The target was the polyketide cyclase / dehydrase and lipid transport protein from Amycolatopsis.

Target sequence: MLRQGVTRSIGIAARPADVVAFVADPETMPRYAPEFAKSVTPSGAAWVAETSRGTLQVSPVVAAAAGTVDFHLTAADGSVTVAHTRTFANGDGAEFVFTLLLPESAAADVLADQGRVLEVELARLKELLETS

Starting nanobody: QVQLQESGGGLVQPGGSLRLSCAASGDISSMLSMGWYRQAPGHQRELVAVKYIGTKPEYTESVKGRFTISRDNARKMVYLQMNSLKPEDTAVYYCNAKAPYEGYLPRPPRRYWGQGTQVTVSS

Here is the predicted structure of the unmutated complex.
């Protein structure tokens, strides 16, 4: 059964490796995604995020050479959602791609709202990573 | 393994300035972040300033425009310039470094803390 993908991307005037390094640290999430993550703090071998959807364990899976950072988000009931990211070269800078997979049952307005939130979050990420 | 040692704290009048220094025992150019935290008696340790690799420095709201973080990788130093000091800035100030992540399944990176330096702002 297919889930519904919501994908957004943005060009960032920064080195791809710097984008990956920043994103791979879950503690940076509240800086660009405060609507989702109120706080992210270390807890043992992983991180704990206080989010709009409750407390989640965050476990990144990083393949830096491929530019991927996938966040495994584990809820209290043990269910796992994965947020997928990829960074690759775009001219002298980077292109950052973010994909969420929502349930088949998700309503069209939920998908549209998620897309708008991602656009705002990616714009904040761009601003943090670009030096003036 | 990196050791951090703060210096430059002291007693200062309101409106005064101090420059805190953090000497590192090893290379700091590859650290994911360098920053300063502070803790007043009876309060939680709070972020003051942080600089992640590749980004602008970021400051807690109460110190924006007054404090400046900087670093000198060649001398293995991190600084916090504190201007227009107020009594509410009184705290122990800690230098912090966060090591880069490593591997396919990274764990929270090693954090290095200094011993702290006291800053007291009183009339």
């Amino acid at each position: 059964m297919l889930r519904q993908g919501v994908t957004r991307s943005i060009g960032i005037a920064a080195r791809p490796a710097d984008v990956v390094a920043f994103v791979a640290d879950p503690e940076t999430m509240p800086r660009y995604a405060p609507e989702f993550a109120k706080s992210v703090t270390p807890s043992g071998a992983a991180w704990v995020a206080e989010t709009s959807r409750g407390t989640l364990q965050v476990s990144p899976v990083v393949a830096a050479a491929a530019g991927t950072v996938d966040f495994h988000l584990t809820a209290a009931d043990g269910s796992v959602t994965v947020a997928h990211t990829r960074t690759f070269a775009n001219g002298d800078g980077a292109e950052f791609v973010f994909t969420l997979l929502l349930p088949e049952s998700a309503a069209a307005d939920v998908l549209a709202d998620q897309g708008r939130v991602l656009e705002v979050e990616l714009a904040r990420l761009k601003e943090l990573l670009e030096t003036s | 393994q990196v050791q951090l040692q703060e210096s430059g704290g002291g007693l200062v009048q309101p409106g005064g300035s101090l420059r805190l220094s953090c000497a590192a025992s090893g290379d700091i150019s590859s650290m994911l972040s360098m920053g300063w935290y502070r803790q007043a008696p009876g309060h939680q340790r709070e972020l003051v300033a942080v600089k992640y690799i590749g980004t602008k420095p970021e400051y807690t709201e109460s110190v924006k425009g007054r404090f400046t973080i900087s670093r000198d990788n060649a001398r293995k130093m991190v600084y916090l310039q504190m201007n227009s000091l107020k009594p509410e800035d009184t705290a122990v100030y800690y230098c912090n470094a966060k090591a880069p992540y490593e591997g396919y399944l990274p764990r929270p990176p090693r954090r290095y803390w200094g011993q702290g330096t006291q800053v007291t702002v009183s009339s």

Every structure and binding outcome described here was computed, and none was measured in an experiment.

The first step applied T55→V/P108→N to the starting nanobody, and the result scored above it. The start could not be placed reliably on the target, whereas the variant settled with V55, in CDR2, against the target's F22. N108, in CDR3, made no lasting contact. Valine replaces threonine's hydroxyl with a methyl group, which plausibly suited an aromatic neighbour, although the effects of the two substitutions could not be separated. This design became the template, the best so far and the basis for further changes.

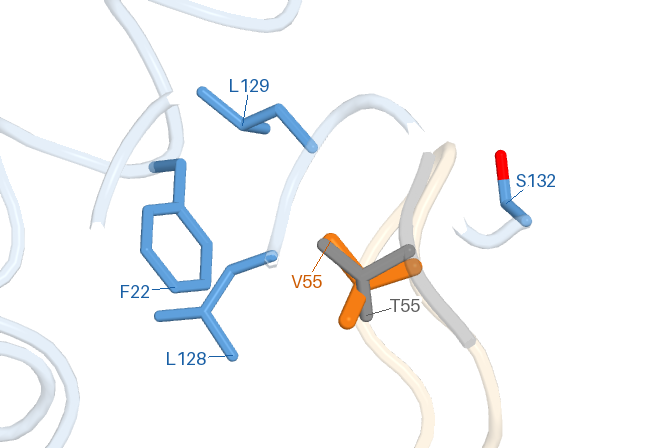
T55→V near target F22, L128 and L129, with the old side chain gray, the new one orange and target residues blue. The close-ups each come from a single predicted structure, whose polar contacts are dashed; a bond that most other predictions lack is treated as absent in the text.

Next came L32→G/Y52→H, which scored far below the template and was dropped. In the template, L32 of CDR1 lay against target A21 and D25, while Y52 of CDR2 touched target F22, D25 and T28 and hydrogen-bonded to D25. The variant had no dependable placement. Glycine removes leucine's side chain and histidine has less reach than tyrosine, so both may have left this patch poorly covered.

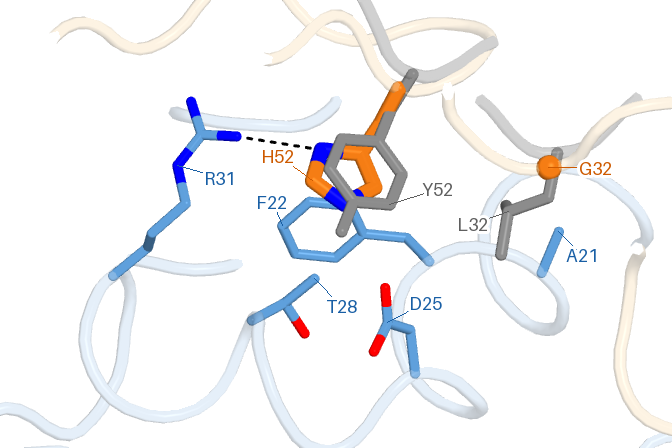
L32→G/Y52→H beside target A21, F22, D25 and T28.

With V55→T/E102→R, the nanobody was predicted to bind much more weakly, and the template stayed. The model no longer found a convincing complex. Threonine returned a polar group to the position facing target F22. In CDR3, E102 had touched target A63 and hydrogen-bonded to the backbone of A64, an acceptor role that arginine's side chain cannot fill. Either change could have been responsible.

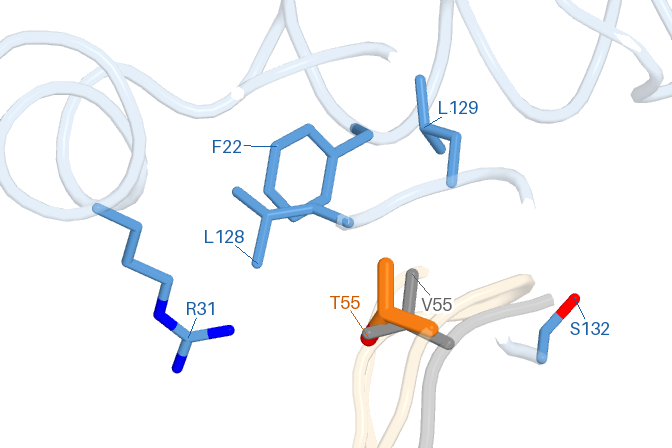
V55→T with target F22, L128 and L129.

The fourth step, L32→K/R107→Y, also fell far below the template. Its binding geometry was uncertain. Lysine might have seemed a good partner for target D25, but it gave up the branched hydrocarbon that had rested on that residue and A21. The binder's R107, in CDR3, had held no steady contact, so the contacts could not explain any part tyrosine played.

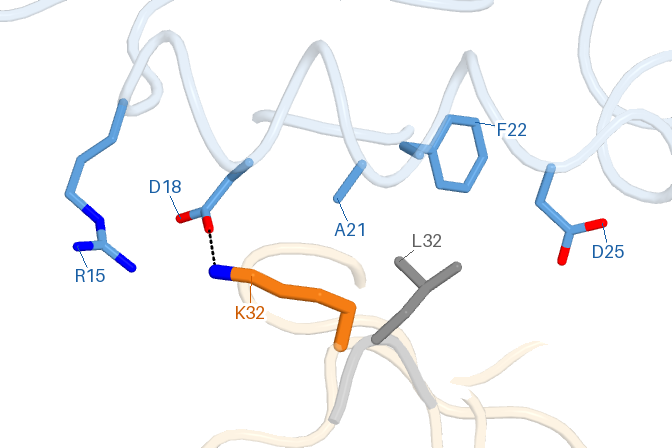
L32→K near target D18, A21 and D25.

K56→Y/E102→Y brought a large drop in predicted binding and was set aside. K56, in CDR2, had leaned on target T131, and E102 had reached the target backbone at A64. With bulky rings replacing these flexible, charged side chains, no clear docking emerged. Crowding or loss of the glutamate's hydrogen bond may have contributed.

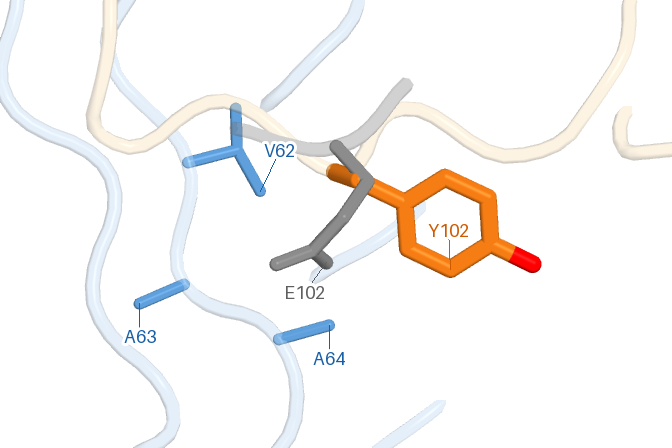
E102→Y laid onto the template's pose, beside target V62, A63 and A64.

Step six made two CDR3 substitutions, Y101→M/N108→P, and was predicted to bind more tightly. Y101 had touched target A24 and W47, and methionine kept the W47 contact. Where N108 had found no regular partner, the restored proline nestled against target P42, A45, A46 and W47. Its compact, rigid ring probably suited this nonpolar patch, though methionine may have shared the credit.

The rest of the loop shifted too. Binder L105 met target V61, binder P106 met target P60, and Y104 took over from G103 in pairing backbone to backbone with target V62. E102 lost its hydrogen bond to target A64. Both substitutions entered the template, alongside V55.

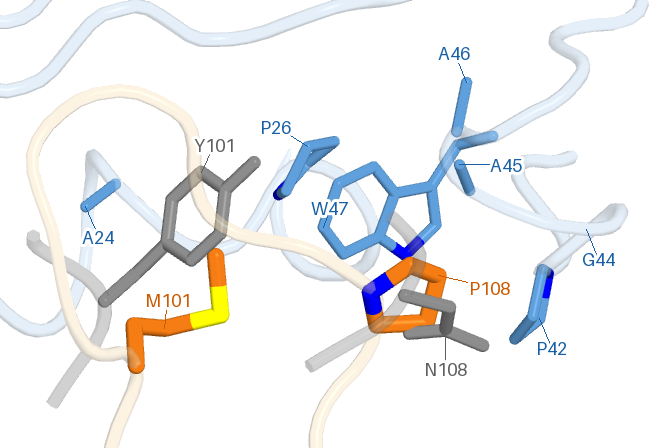
Y101→M/N108→P with target A24, P42, A45, A46 and W47.

Against this new template, P106→L/P108→W scored far lower and was discarded. P106 had rested on target P60 and V62, and P108 on the patch around target W47. Without these prolines the model could not position the nanobody with confidence. Proline restricts backbone motion, so the replacements may have loosened the loop while adding more bulk than the surface could accept.

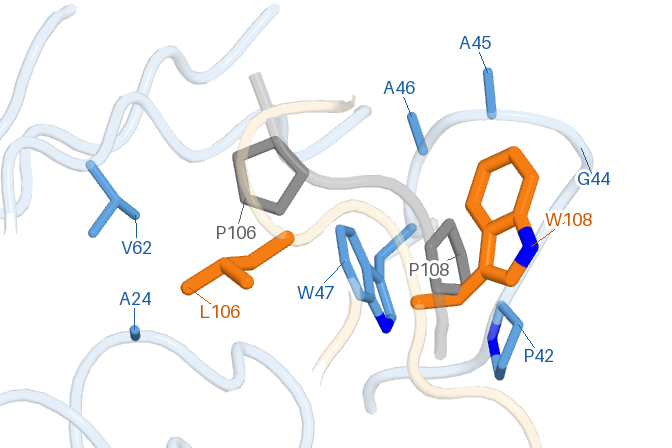
P106→L/P108→W laid onto the template's pose, near target P42, A45, W47 and V62.

The pair V55→M/G103→F was predicted to bind far more weakly than the template. V55 had been sitting against target F22 and L128, while G103, in CDR3, only grazed target V62. Both replacements were hydrophobic, yet no reliable complex formed in the model. Methionine may have been too long for valine's spot, or the phenyl ring too large for that part of the loop.

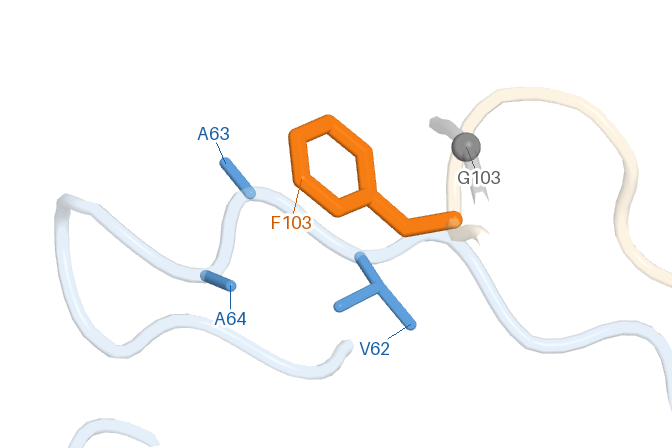
G103→F laid onto the template's pose, next to target V62, A63 and A64.

In step nine, L32→R/Y104→S scored below the template and was not kept. Arginine merely brushed target A21, where leucine had lain against both A21 and D25. In CDR3, serine preserved the backbone hydrogen bond to target V62, which needs no particular side chain, but lost tyrosine's contact with target V61. Thinner packing at both sites was a likely cause.

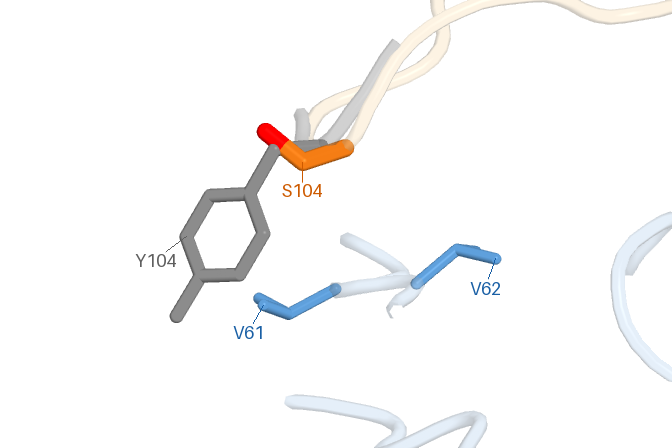
Y104→S alongside target V61 and V62.

Changing two CDR2 neighbours, G54→D/V55→G, put the design far below the template. G54 had lightly touched target D18, L129 and S132, and V55 had covered target F22 and L128. The variant docked differently, with G55 holding no steady contact and D54 lying against target R116, close to the like charge of target E119. Removing valine and adding an acid near target D18 may have made the original site less attractive.

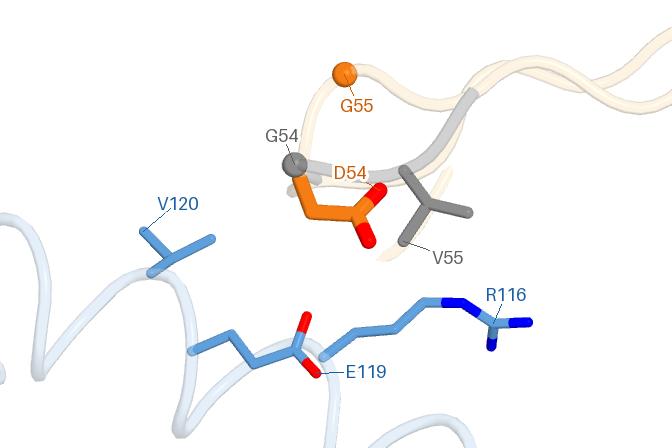
G54→D/V55→G, with the old binder laid onto the variant's pose, near target R116, E119 and V120.

V55→S/R111→Y followed, and predicted binding was much weaker, leaving the template in place. No trustworthy pose remained. Serine offered a small, polar side chain where valine had met target F22 and L128. In CDR3, neutral tyrosine could not reproduce the salt bridge between R111 and target E27. The variant thus probably sacrificed both hydrophobic packing and a charge pair.

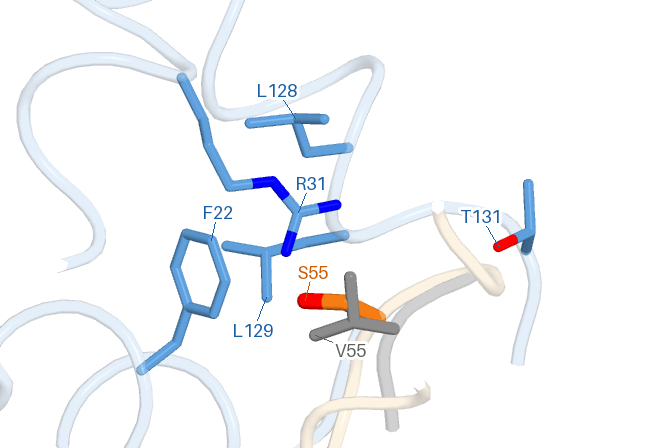
V55→S laid onto the template's pose, among target F22, L128 and L129.

Step twelve tried K56→P/R111→D, which scored far below the template. K56 had touched target T131 and shared a backbone hydrogen bond with target L128. Proline lacks an amide hydrogen and constrains the chain, so it may have disturbed that pairing. Aspartate at binder position 111 would also be expected to repel target E27. The model gave no settled arrangement in which to check either idea.

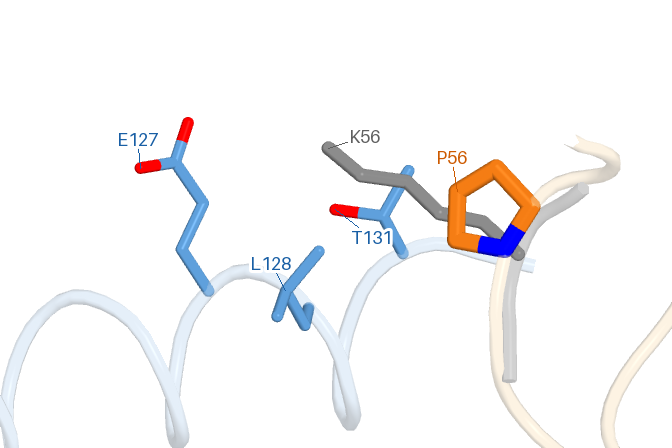
K56→P beside target E127, L128 and T131.

E58→K/P106→A scored about level with the template, which was retained. In CDR2, lysine still lay against target R31 but lost glutamate's salt bridge to it. A106 only skimmed target A45, W47 and P60, in place of proline's firmer contact with P60 and V62, and binder Y104 lost its backbone bond to target V62. Meanwhile V55 reached target L129, and M101 gained target A24 and P26. These gains and losses may have roughly cancelled.

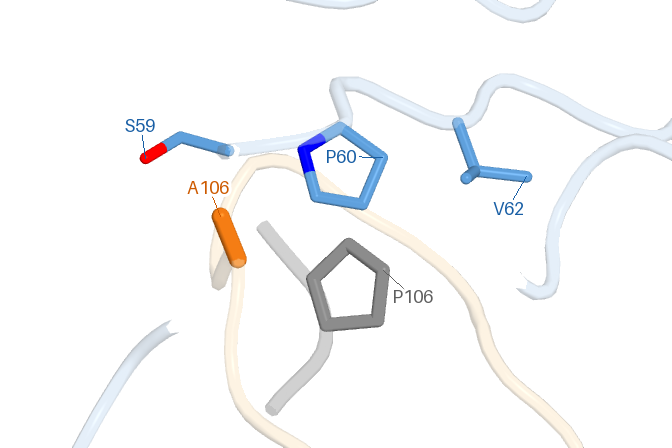
P106→A near target S59, P60 and V62.

For L32→F/Y52→R, the prediction was much weaker binding than the template's. The original residues had together covered target A21, F22, D25 and T28, and the variant could not be docked convincingly. Arginine could in principle pair with target D25, but it lacks tyrosine's aromatic ring, while phenylalanine is wider and stiffer than leucine. Shape may have mattered here as much as charge or hydrophobicity.

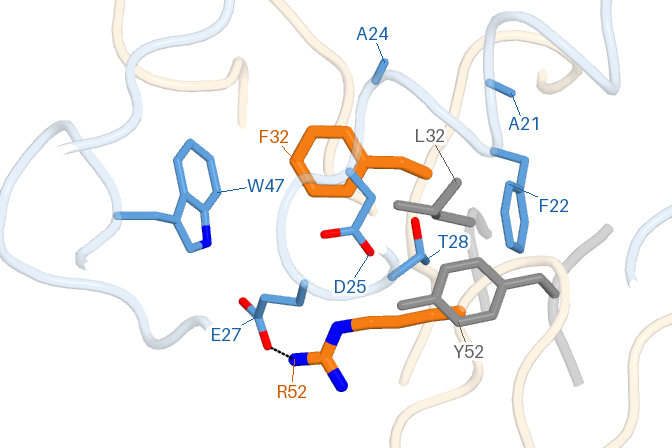
L32→F/Y52→R with target A21, F22, D25 and T28.

The combination V55→S/R107→K landed far below the template as well. Its position on the target was unresolved. R107 had by now come to rest on target A45, and lysine conserved its charge, though not its flat guanidinium tip. Serine again removed nonpolar surface facing target F22 and L128. That made it the likelier culprit, although it was never tested alone.

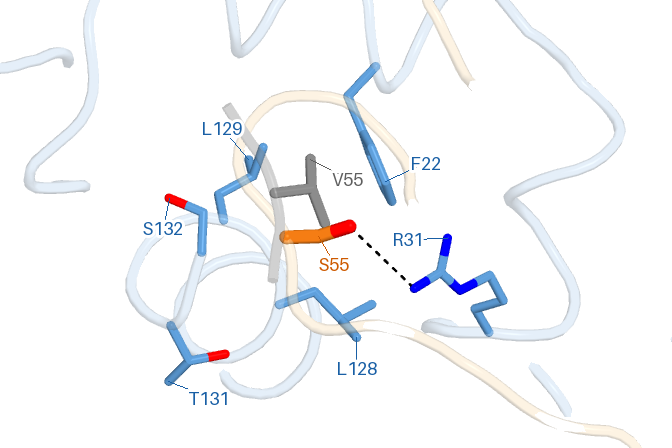
V55→S with target F22, R31, L128 and L129.

Step sixteen combined E58→K/G103→D and was predicted to bind much more tightly, becoming the new template. Where glycine had just brushed target V62, D103 lay against target A63 and hydrogen-bonded to the backbone of A64, much as E102 once had. A short carboxylate side chain is well suited to accepting a bond from a backbone amide. K58 again touched target R31 without a salt bridge.

Elsewhere, V55 added target L129, and K56 gained a salt bridge to target E127 and a hydrogen bond to its backbone, while L105 let go of target V61. E58→K had brought no net gain when paired with P106→A, which suggested an important role for the aspartate, but no variant isolated it.

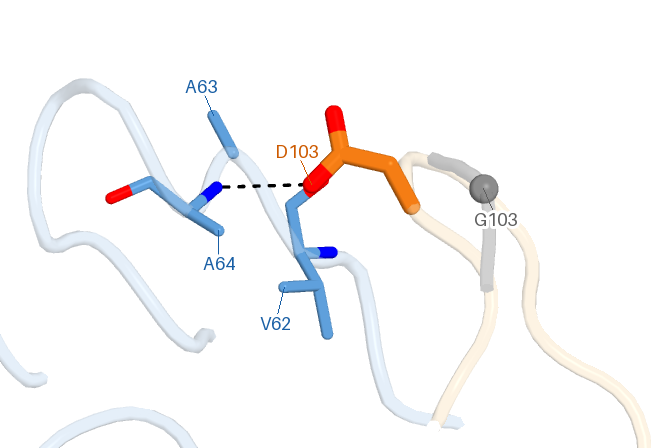
G103→D beside target V62, A63 and A64.

That design was the best overall. It carried T55→V/E58→K/Y101→M/G103→D, with P108 back as it began, and it scored far above the start, with a confidently modelled interface.

Final nanobody: QVQLQESGGGLVQPGGSLRLSCAASGDISSMLSMGWYRQAPGHQRELVAVKYIGVKPKYTESVKGRFTISRDNARKMVYLQMNSLKPEDTAVYYCNAKAPMEDYLPRPPRRYWGQGTQVTVSS

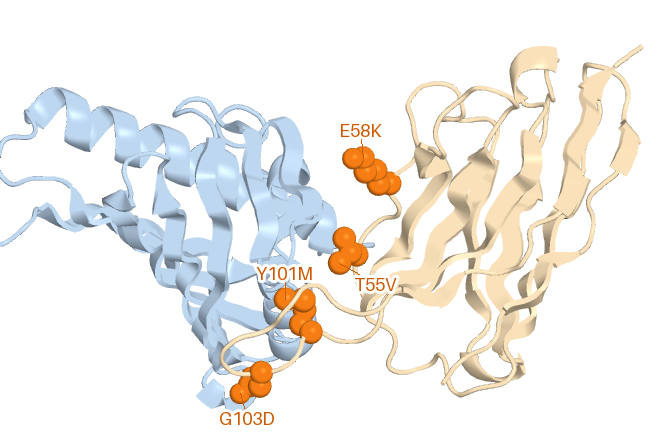
The whole final complex, with the target pale blue, the binder pale orange and side chains that differ from the start as orange spheres.

The predictions favored a binder that laid CDR1 and CDR2 against the target's helices. That meant leucine at 32 on target A21 and D25, tyrosine at 52 packing around target F22 and hydrogen-bonding to D25, and a compact, nonpolar valine at 55 against target F22, L128 and L129. Positive side chains met the nearby acids: binder K56 paired with target E127, K98 with target D25 and E27, and R111 with target E27. A salt bridge from position 58 to target R31 was dispensable.

Along the target's strands, the predictions favored a closely fitted CDR3, with methionine at 101 and proline at 108 against target W47, and proline at 106 on target P60 and V62. The target's backbone offered polar partners, V62 for the backbone of binder Y104 and A64 for a small acid at binder position 103.

Because substitutions came in pairs, the warnings were less certain for any single position. The predictions disfavored designs that replaced binder L32 or Y52, made 55 polar, smaller or longer, gave up the positive charge at 56 or 111, or put large rings at 102, 103 or 108.